# Reading an antibody interface with a cytochrome c domain protein, change by change

The target is a cytochrome c domain-containing protein from a Nitrospirota bacterium: MKKLMFGLVLMLCFSFTASADDVKNGEAIFHKKCKACHRLTDGTKVGPGLLGVTKRRSMEWLHRWLQNPKGMIKSGDPIAVALKKKYKKTMRKLKEMQTEQNRKDIIAFLKQNDSAL

The starting binder is an antibody Fv: VH: DVQLQESGPSLVKPSQTLSLTCSVTGDSITRDYWSWIRKFPGNRLEYMGYVYSTGYISYNPSLKSRISITRDTSKNQYYLDLNSVTTEDTATYYCANFLPDYWGQGTLVTVSA VL: DIVLTQSPATLSVTPGNSVSLSCRASQSVDELLHWYQQKSHESPRLLIKAADILESGIPSRFSGSGSGTDFTLSINSVETEDFGMYFCQQADDGVETFGGGTKLEIK

Co-folded model of the target and the binder:
Amino acid sequence: MKKLMFGLVLMLCFSFTASADDVKNGEAIFHKKCKACHRLTDGTKVGPGLLGVTKRRSMEWLHRWLQNPKGMIKSGDPIAVALKKKYKKTMRKLKEMQTEQNRKDIIAFLKQNDSAL
Amino acid sequence: DVQLQESGPSLVKPSQTLSLTCSVTGDSITRDYWSWIRKFPGNRLEYMGYVYSTGYISYNPSLKSRISITRDTSKNQYYLDLNSVTTEDTATYYCANFLPDYWGQGTLVTVSA
Amino acid sequence: DIVLTQSPATLSVTPGNSVSLSCRASQSVDELLHWYQQKSHESPRLLIKAADILESGIPSRFSGSGSGTDFTLSINSVETEDFGMYFCQQADDGVETFGGGTKLEIK
């Protein structure tokens, strides 16, 4: 005696709608929160100019730095410590940078700024 | 050496559009932020808005319905248009970068019937 | 909008004396407060950026201090070329705003 269980064969189409990085959102965050201290050229304002930053720093480094600059300095990261020594002011920990997608978006904007290099 | 210079009419009638040009030498307006700031009689300064090198624009909300900032990168110039002016728009108009650390000479625009 | 209140409105000083100019913000601007000088018939000139950073080419008799809501521009041993208007500006949030200015004049 066979029990035929017709389970619903759910064809699981895993539709991962990967969000493309949003350069426009990254730009808007930069203009609202970052421009007061940073040029997008190589010139110093309050902090360093950011031209070439995506070529100088790894993606992992940028994520950590944007998320918690003070924490990176305290951890003894050589680059973070050198930046503190040179510019004397500490970059703020921003609410906007606590979201991974926002960090990806601002990095995408910075990559666009660096694309002419 | 970065230099900014404003040009345009010194007299505009009420309800018309005030149009100014900023000519930039010594740097490219395809870099950085480029601003308009005005100083009223009585020494009150007002930040009007800016254009960023990508074309990103930000306006003072008090002016948002009347202001337009545009640019011509081939001439290294950017522009202010302020629509529907009144006598309260009489001011000295400056172009500047952002912080600002470079300012134009300023041009007095009088709005009078 | 963040309101910046400068005091005094006018400050009379004999050259050689020292002065302090005040700027108070209606809410915290952290350290994002800049100081400008404007002499008669001239454009504004940046003196101090981010509360306490002296702009290149500005005499060392100028200094700035403060954070949050209370900021001071100090001029040690005022010289005759220092007379004019002084403005503070915040750049922390929203629309950049300026203080109403302090006129520094000869006593």

The site combines helical residues, including E27 and H31, with loops spanning K35 to V46 and K88 to R92. It is rich in lysine and arginine, whose side chains offer positively charged tips and long nonpolar stems.

Binder residues are marked HC (heavy chain) or LC (light chain), and unmarked residues belong to the target. Numbering is sequential along each chain rather than following an antibody scheme. All structures here are models, and their effects on binding are computed, not measured. Each step modifies the reference, the best design so far, and is compared with it.

## HC Y52D + LC G94E

With HC Y52D + LC G94E, predicted binding is much stronger than at the start, and this design becomes the reference. In CDR-H2, a ring lying against H31 and L40 gives way to an aspartate that hydrogen-bonds to H31. The new CDR-L3 glutamate also reaches H31, where glycine made no steady contact.

Nearby, HC R31 gains a salt bridge to D42 and HC D32 one to K45, while HC Y33 releases H31 and HC T54 releases E27. Added negative charge plausibly suits this basic site, but the two changes share the credit.

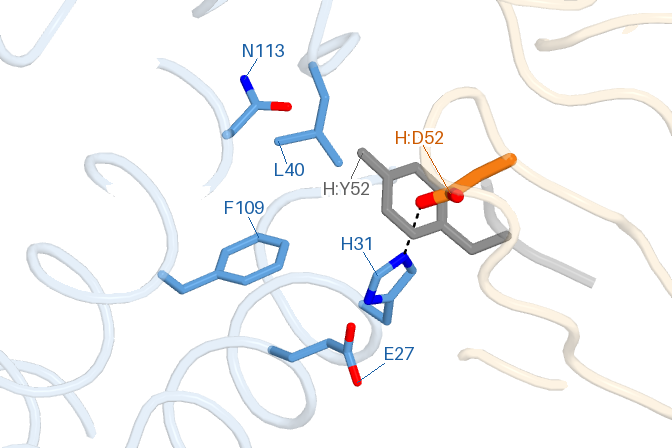
HC Y52D near E27, H31 and L40, with the old side chain gray, the new one orange and target residues blue. Dashes in these pictures mark polar contacts in a single prediction; the text follows the consensus of the predictions, so the two can differ.

## LC I53T + LC A91S

LC I53T + LC A91S scores below the reference and is dropped. The CDR-L2 isoleucine rests against K89, which the smaller, polar threonine hardly reaches. LC 91 only grazes A36 either way. Lost nonpolar contact may be responsible, though the salt bridge from HC D32 to K45 also disappears.

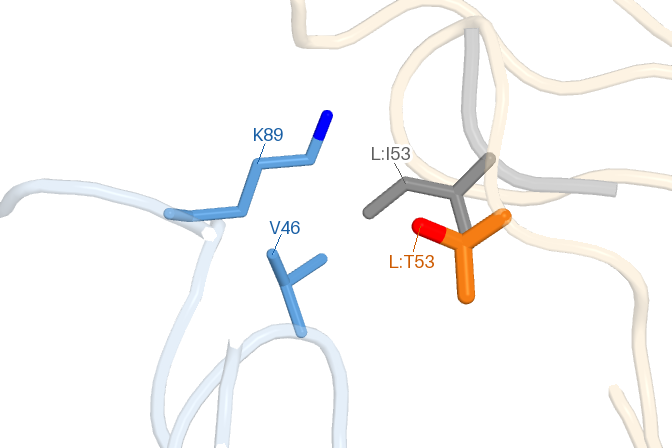
LC I53T beside V46 and K89.

## HC F98G

HC F98G gives a better predicted binder and is carried forward. The CDR-H3 phenylalanine contacts K35, A36, C37 and K45, whereas glycine merely brushes R39 and K45. HC Y33 now settles against K45, and HC D101 switches its salt bridge from K45 to R39, while HC D32 loses its bridge to K45. Despite its many contacts, the ring may have obstructed a better arrangement of its neighbours.

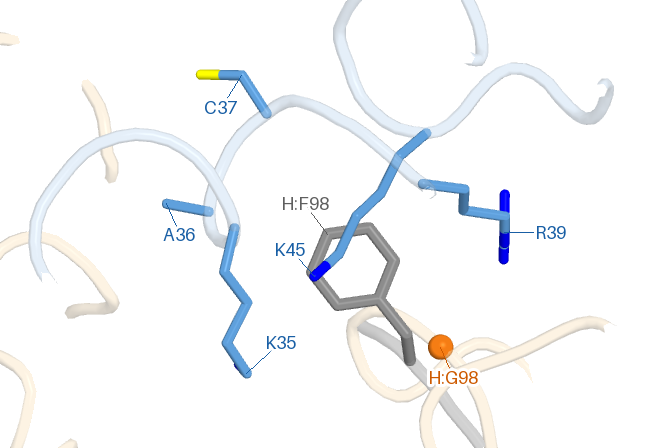
HC F98G among K35, A36, C37, R39 and K45.

## LC E31Y + LC I53L

For LC E31Y + LC I53L, the predicted effect is positive, and both join the reference. CDR-L1 gives up a salt bridge to K89 for a tyrosine that lies against K89 and R92 and hydrogen-bonds to the T90 backbone. The leucine touches K88 as well as K89. Covering the stems of these basic residues may be worth more than an exposed charge pair.

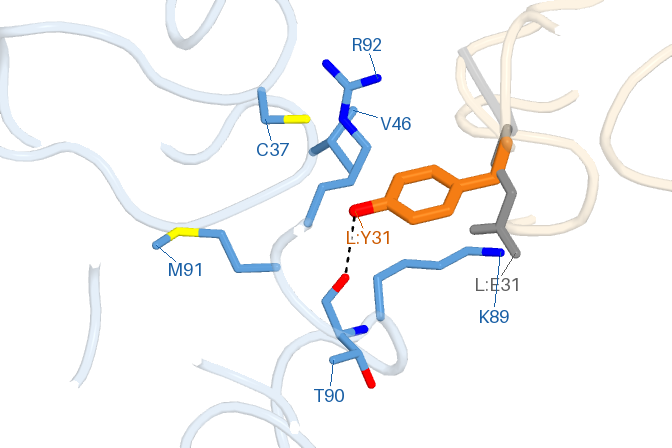
LC E31Y beside K89, T90 and R92.

## HC L99Y + LC D52L

HC L99Y + LC D52L is expected to be a weaker binder, so the reference stands. The CDR-H3 tyrosine adds hydrogen bonds to the backbone of K45 and V46, but LC K49 loses its own to K45. LC L52 cannot keep the aspartate's salt bridge to K89, and HC D101 loses R39. The new bonds apparently do not repay these losses.

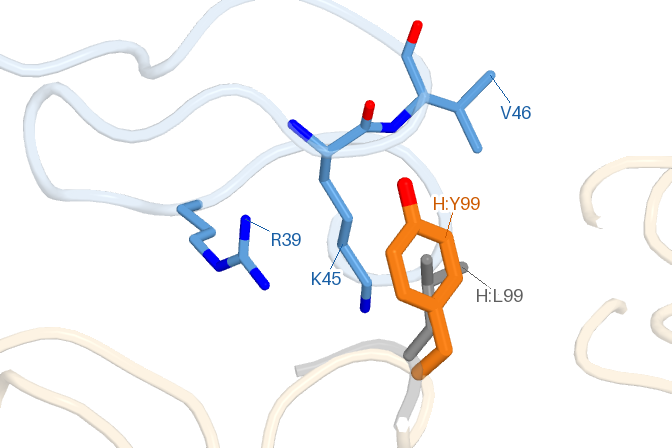
HC L99Y near R39, K45 and V46.

## HC S53L

HC S53L has a negative predicted effect and is set aside. Leucine in CDR-H2 packs against L40, which serine hardly reaches. However, HC R31 loses its bonds to T41 and D42, and HC D52 ends up near the like-charged E27. The extra bulk seems to shift the surrounding loops unfavorably.

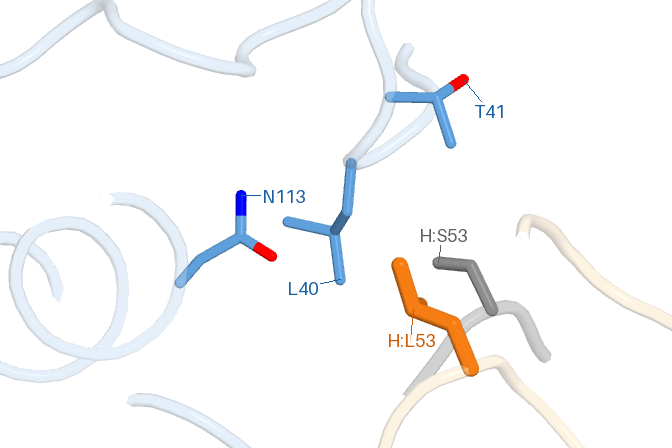
HC S53L beside L40 and T41.

## HC L99P

With HC L99P, predicted binding is weaker, and leucine stays. Proline gives up nearly all the contact with K45, and nothing else notably changes. Leucine's reach probably matters, although proline also restricts the backbone.

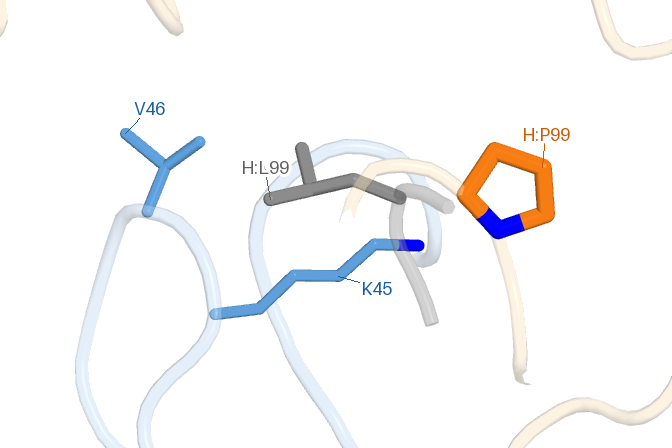
HC L99P near K45 and V46.

## HC L99W + LC E96N

HC L99W + LC E96N scores far below the reference and is discarded. Tryptophan touches V46 as well as K45, but HC Y33 loses its packing on H38 and K45. In CDR-L3, neutral asparagine gives up the glutamate's salt bridge to K35. Either crowding or the lost charge pair could explain the drop.

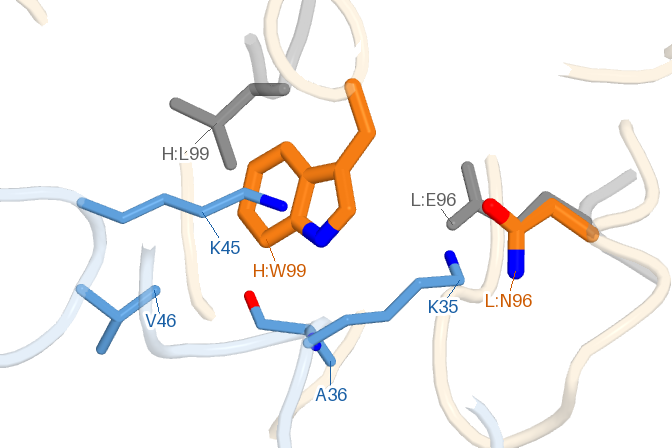
HC L99W + LC E96N near K35, A36, K45 and V46.

## HC Y50K + LC L53I

HC Y50K + LC L53I makes a much poorer predicted binder and is not kept. A CDR-H2 ring resting on H31 and K35 becomes a positive charge near K45, where repulsion is likely. K35 changes partner from LC E96 to LC E94, and returning LC 53 to isoleucine forfeits contact with K88.

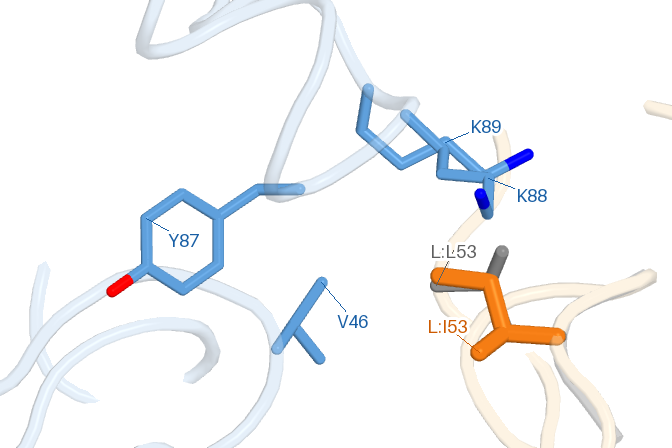
LC L53I beside Y87, K88 and K89.

## HC Y56L

The predicted effect of HC Y56L is strongly negative, so tyrosine remains. Its ring spans E27 and H31 on the target helix, while leucine reaches only H31. HC D52 also moves near E27, and HC Y33 loses H38. The broad ring may help position the heavy chain.

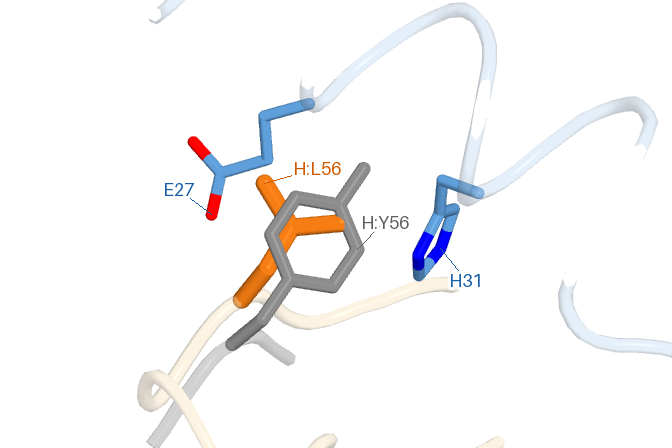
HC Y56L beside E27 and H31.

## LC Y31K + LC A50V

LC Y31K + LC A50V scores below the reference, which is retained. Lysine loses the tyrosine's packing and T90 hydrogen bond, and puts positive charge near K89. Valine still touches V46, but the backbone hydrogen bond from LC 50 to K89 goes, as does the bond from LC K49 to K45. Both changes plausibly loosen the light chain's hold.

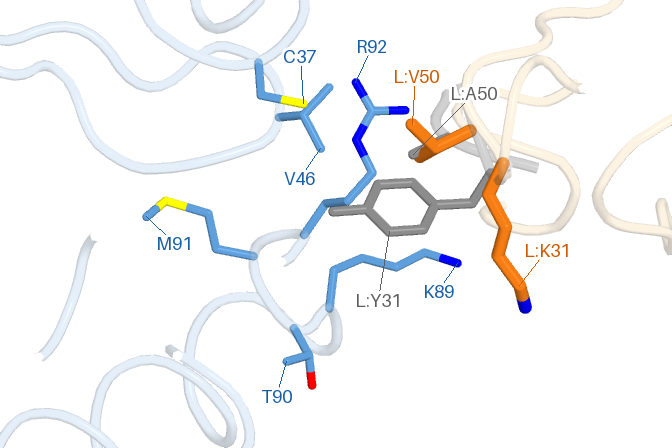
LC Y31K + LC A50V near V46, K89, T90 and R92.

## HC L99K + LC Y31Q

For HC L99K + LC Y31Q, predicted binding is weaker, and neither is adopted. Lysine preserves packing on K45 but brings a like charge near R39. Glutamine hydrogen-bonds to K89 without replacing the ring's contacts along K89, T90 and R92. Repulsion and reduced packing may both contribute.

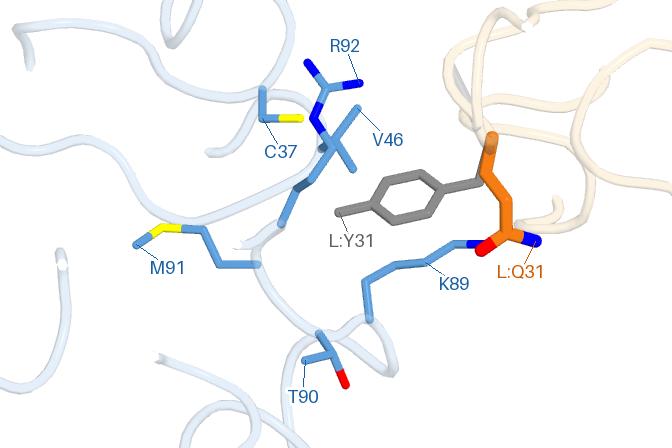
LC Y31Q beside K89, T90 and R92.

## HC D52N

HC D52N is expected to be a far weaker binder, so aspartate stays. Asparagine is similar in size and still hydrogen-bonds to H31, but it is uncharged. HC R31 loses its bonds to T41 and D42, and HC Y33 slips off H38. This isolated change suggests that the carboxylate matters beyond its hydrogen bond.

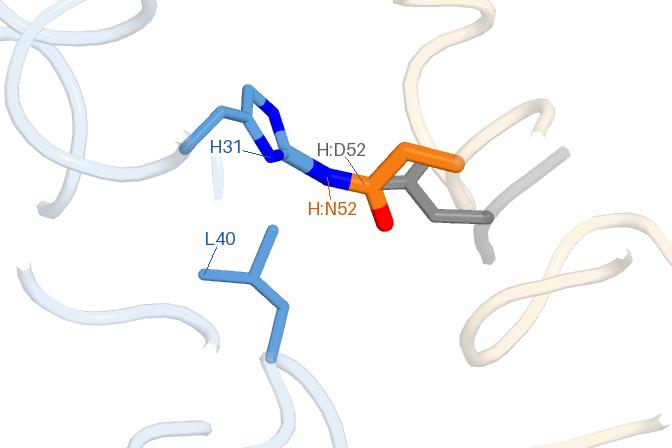
HC D52N beside H31 and L40.

## HC Y56S + HC G98E

HC Y56S + HC G98E scores well below the reference and is dropped. Serine hydrogen-bonds to E27 but gives up the ring's packing across the helix. Glutamate forms salt bridges with K35 and K45, while HC Y33 loses its packing on H38 and K45. Even well-matched charges apparently cannot offset the lost ring and a refilled HC 98.

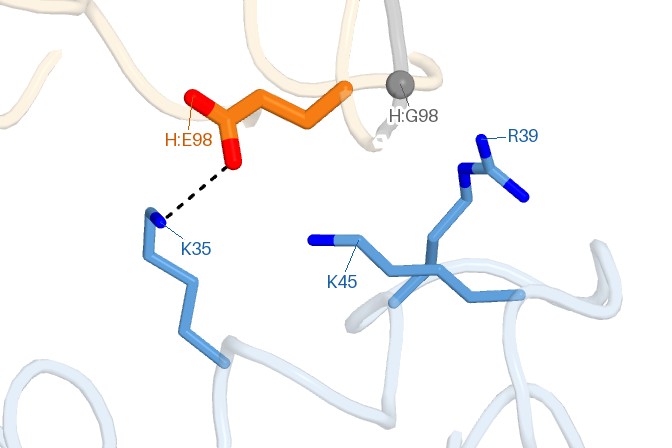
HC G98E among K35, R39 and K45.

## HC Y33G + LC L53I

With HC Y33G + LC L53I, the predicted effect is negative, and the reference holds. The CDR-H1 tyrosine nestles among K35, H38, R39 and K45 and hydrogen-bonds to the H38 backbone, whereas glycine makes no lasting contact. Isoleucine again loses K88. Both changes remove packing, which probably accounts for the decline.

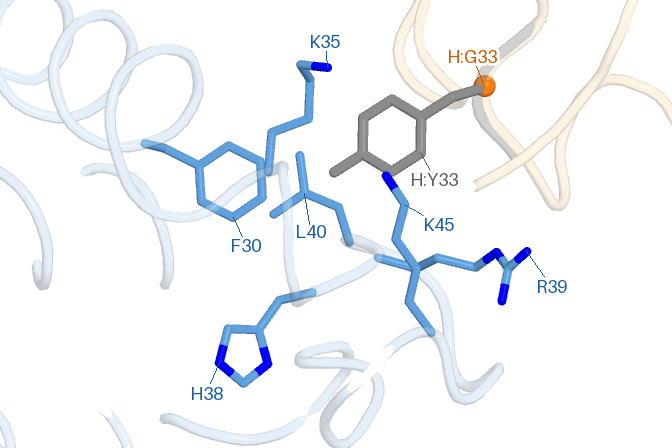
HC Y33G near K35, H38, R39 and K45.

## HC D32A + LC D92W

HC D32A + LC D92W is a far poorer predicted binder and is discarded. These aspartates pair with R39 and R92, respectively, and neither replacement is charged. The variant has no reliably modelled binding arrangement, so its contacts cannot be read. The arginine pairs may act as anchors.

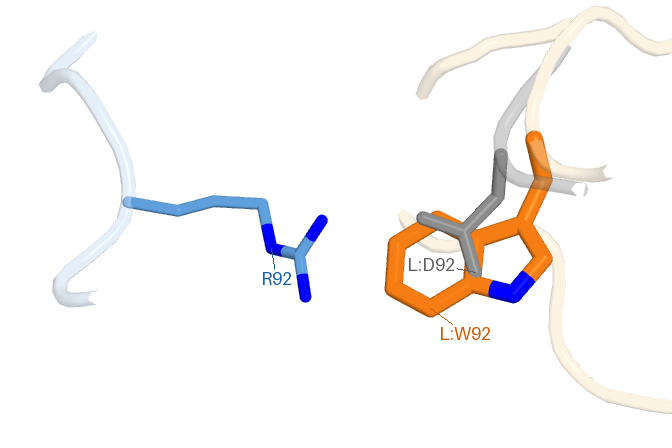
LC D92W with R92.

## HC Y50E + LC K49D

Under HC Y50E + LC K49D, predicted binding is much weaker, and both are left behind. Glutamate pairs with K35, but LC E96 loses that same partner, and the ring's contact with H31 goes. At framework position LC 49, aspartate loses the hydrogen bond to the K45 backbone. Extra acid seems unhelpful when it displaces existing interactions.

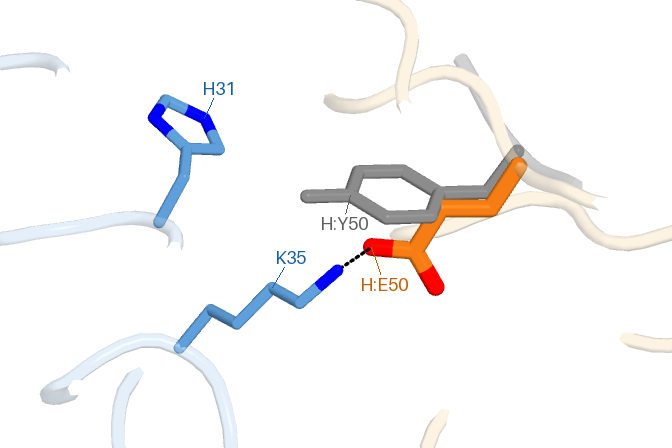
HC Y50E beside H31 and K35.

## HC D32E

HC D32E scores far below the reference, so aspartate is kept. The longer CDR-H1 side chain retains both packing and the salt bridge with R39, while neighbouring HC Y33 loses its packing on H38 and K45. The added length may disturb the loop, but these contacts do not fully explain so large a drop.

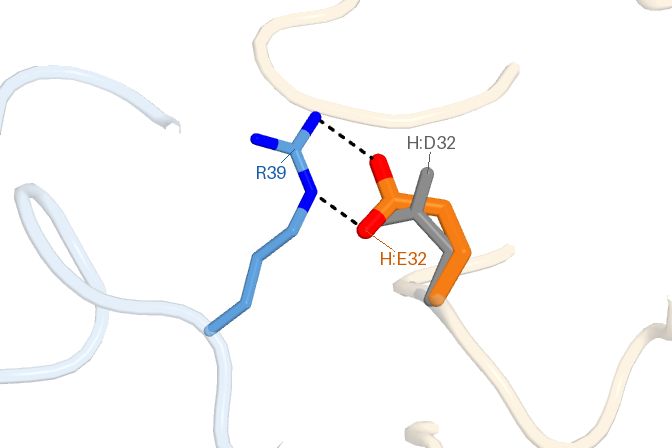
HC D32E beside R39.

## The resulting design

The best design carries HC Y52D + HC F98G + LC E31Y + LC I53L + LC G94E. Its interface is modelled with confidence, and its predicted binding is far stronger than that of the starting antibody.

Its sequence is: VH: DVQLQESGPSLVKPSQTLSLTCSVTGDSITRDYWSWIRKFPGNRLEYMGYVDSTGYISYNPSLKSRISITRDTSKNQYYLDLNSVTTEDTATYYCANGLPDYWGQGTLVTVSA VL: DIVLTQSPATLSVTPGNSVSLSCRASQSVDYLLHWYQQKSHESPRLLIKAADLLESGIPSRFSGSGSGTDFTLSINSVETEDFGMYFCQQADDEVETFGGGTKLEIK

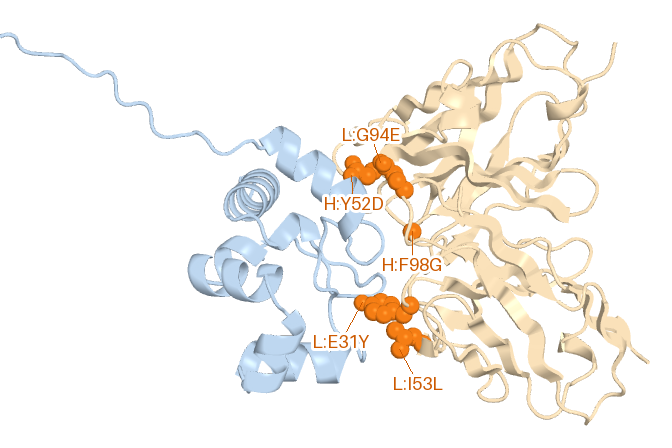
The final complex, with the target pale blue, the binder pale orange and side chains that differ from the start as orange spheres.

## What this target wants

The predictions favor precisely placed acids: aspartate at HC 32 for R39 and at HC 52 for H31, where even close substitutes fare much worse. HC D101 with R39, LC E96 with K35, LC D52 with K89, and LC D30 and LC D92 with R92 complete the pattern, though none is tested alone.

They also favor tyrosines at HC 50 and HC 56 against the H31 helix, at HC 33 against the H38 loop, and at LC 31 along K89 to R92. Leucines suit HC 99 beside K45 and LC 53 beside K88 and K89. Small residues are preferred at HC 98 and HC 53, and LC K49 supplies a hydrogen bond to the K45 backbone.

In these models, the things to avoid are new positive charges facing the basic loops, loss of the tyrosine rings, and added bulk or charge that gains a contact by displacing a neighbour's.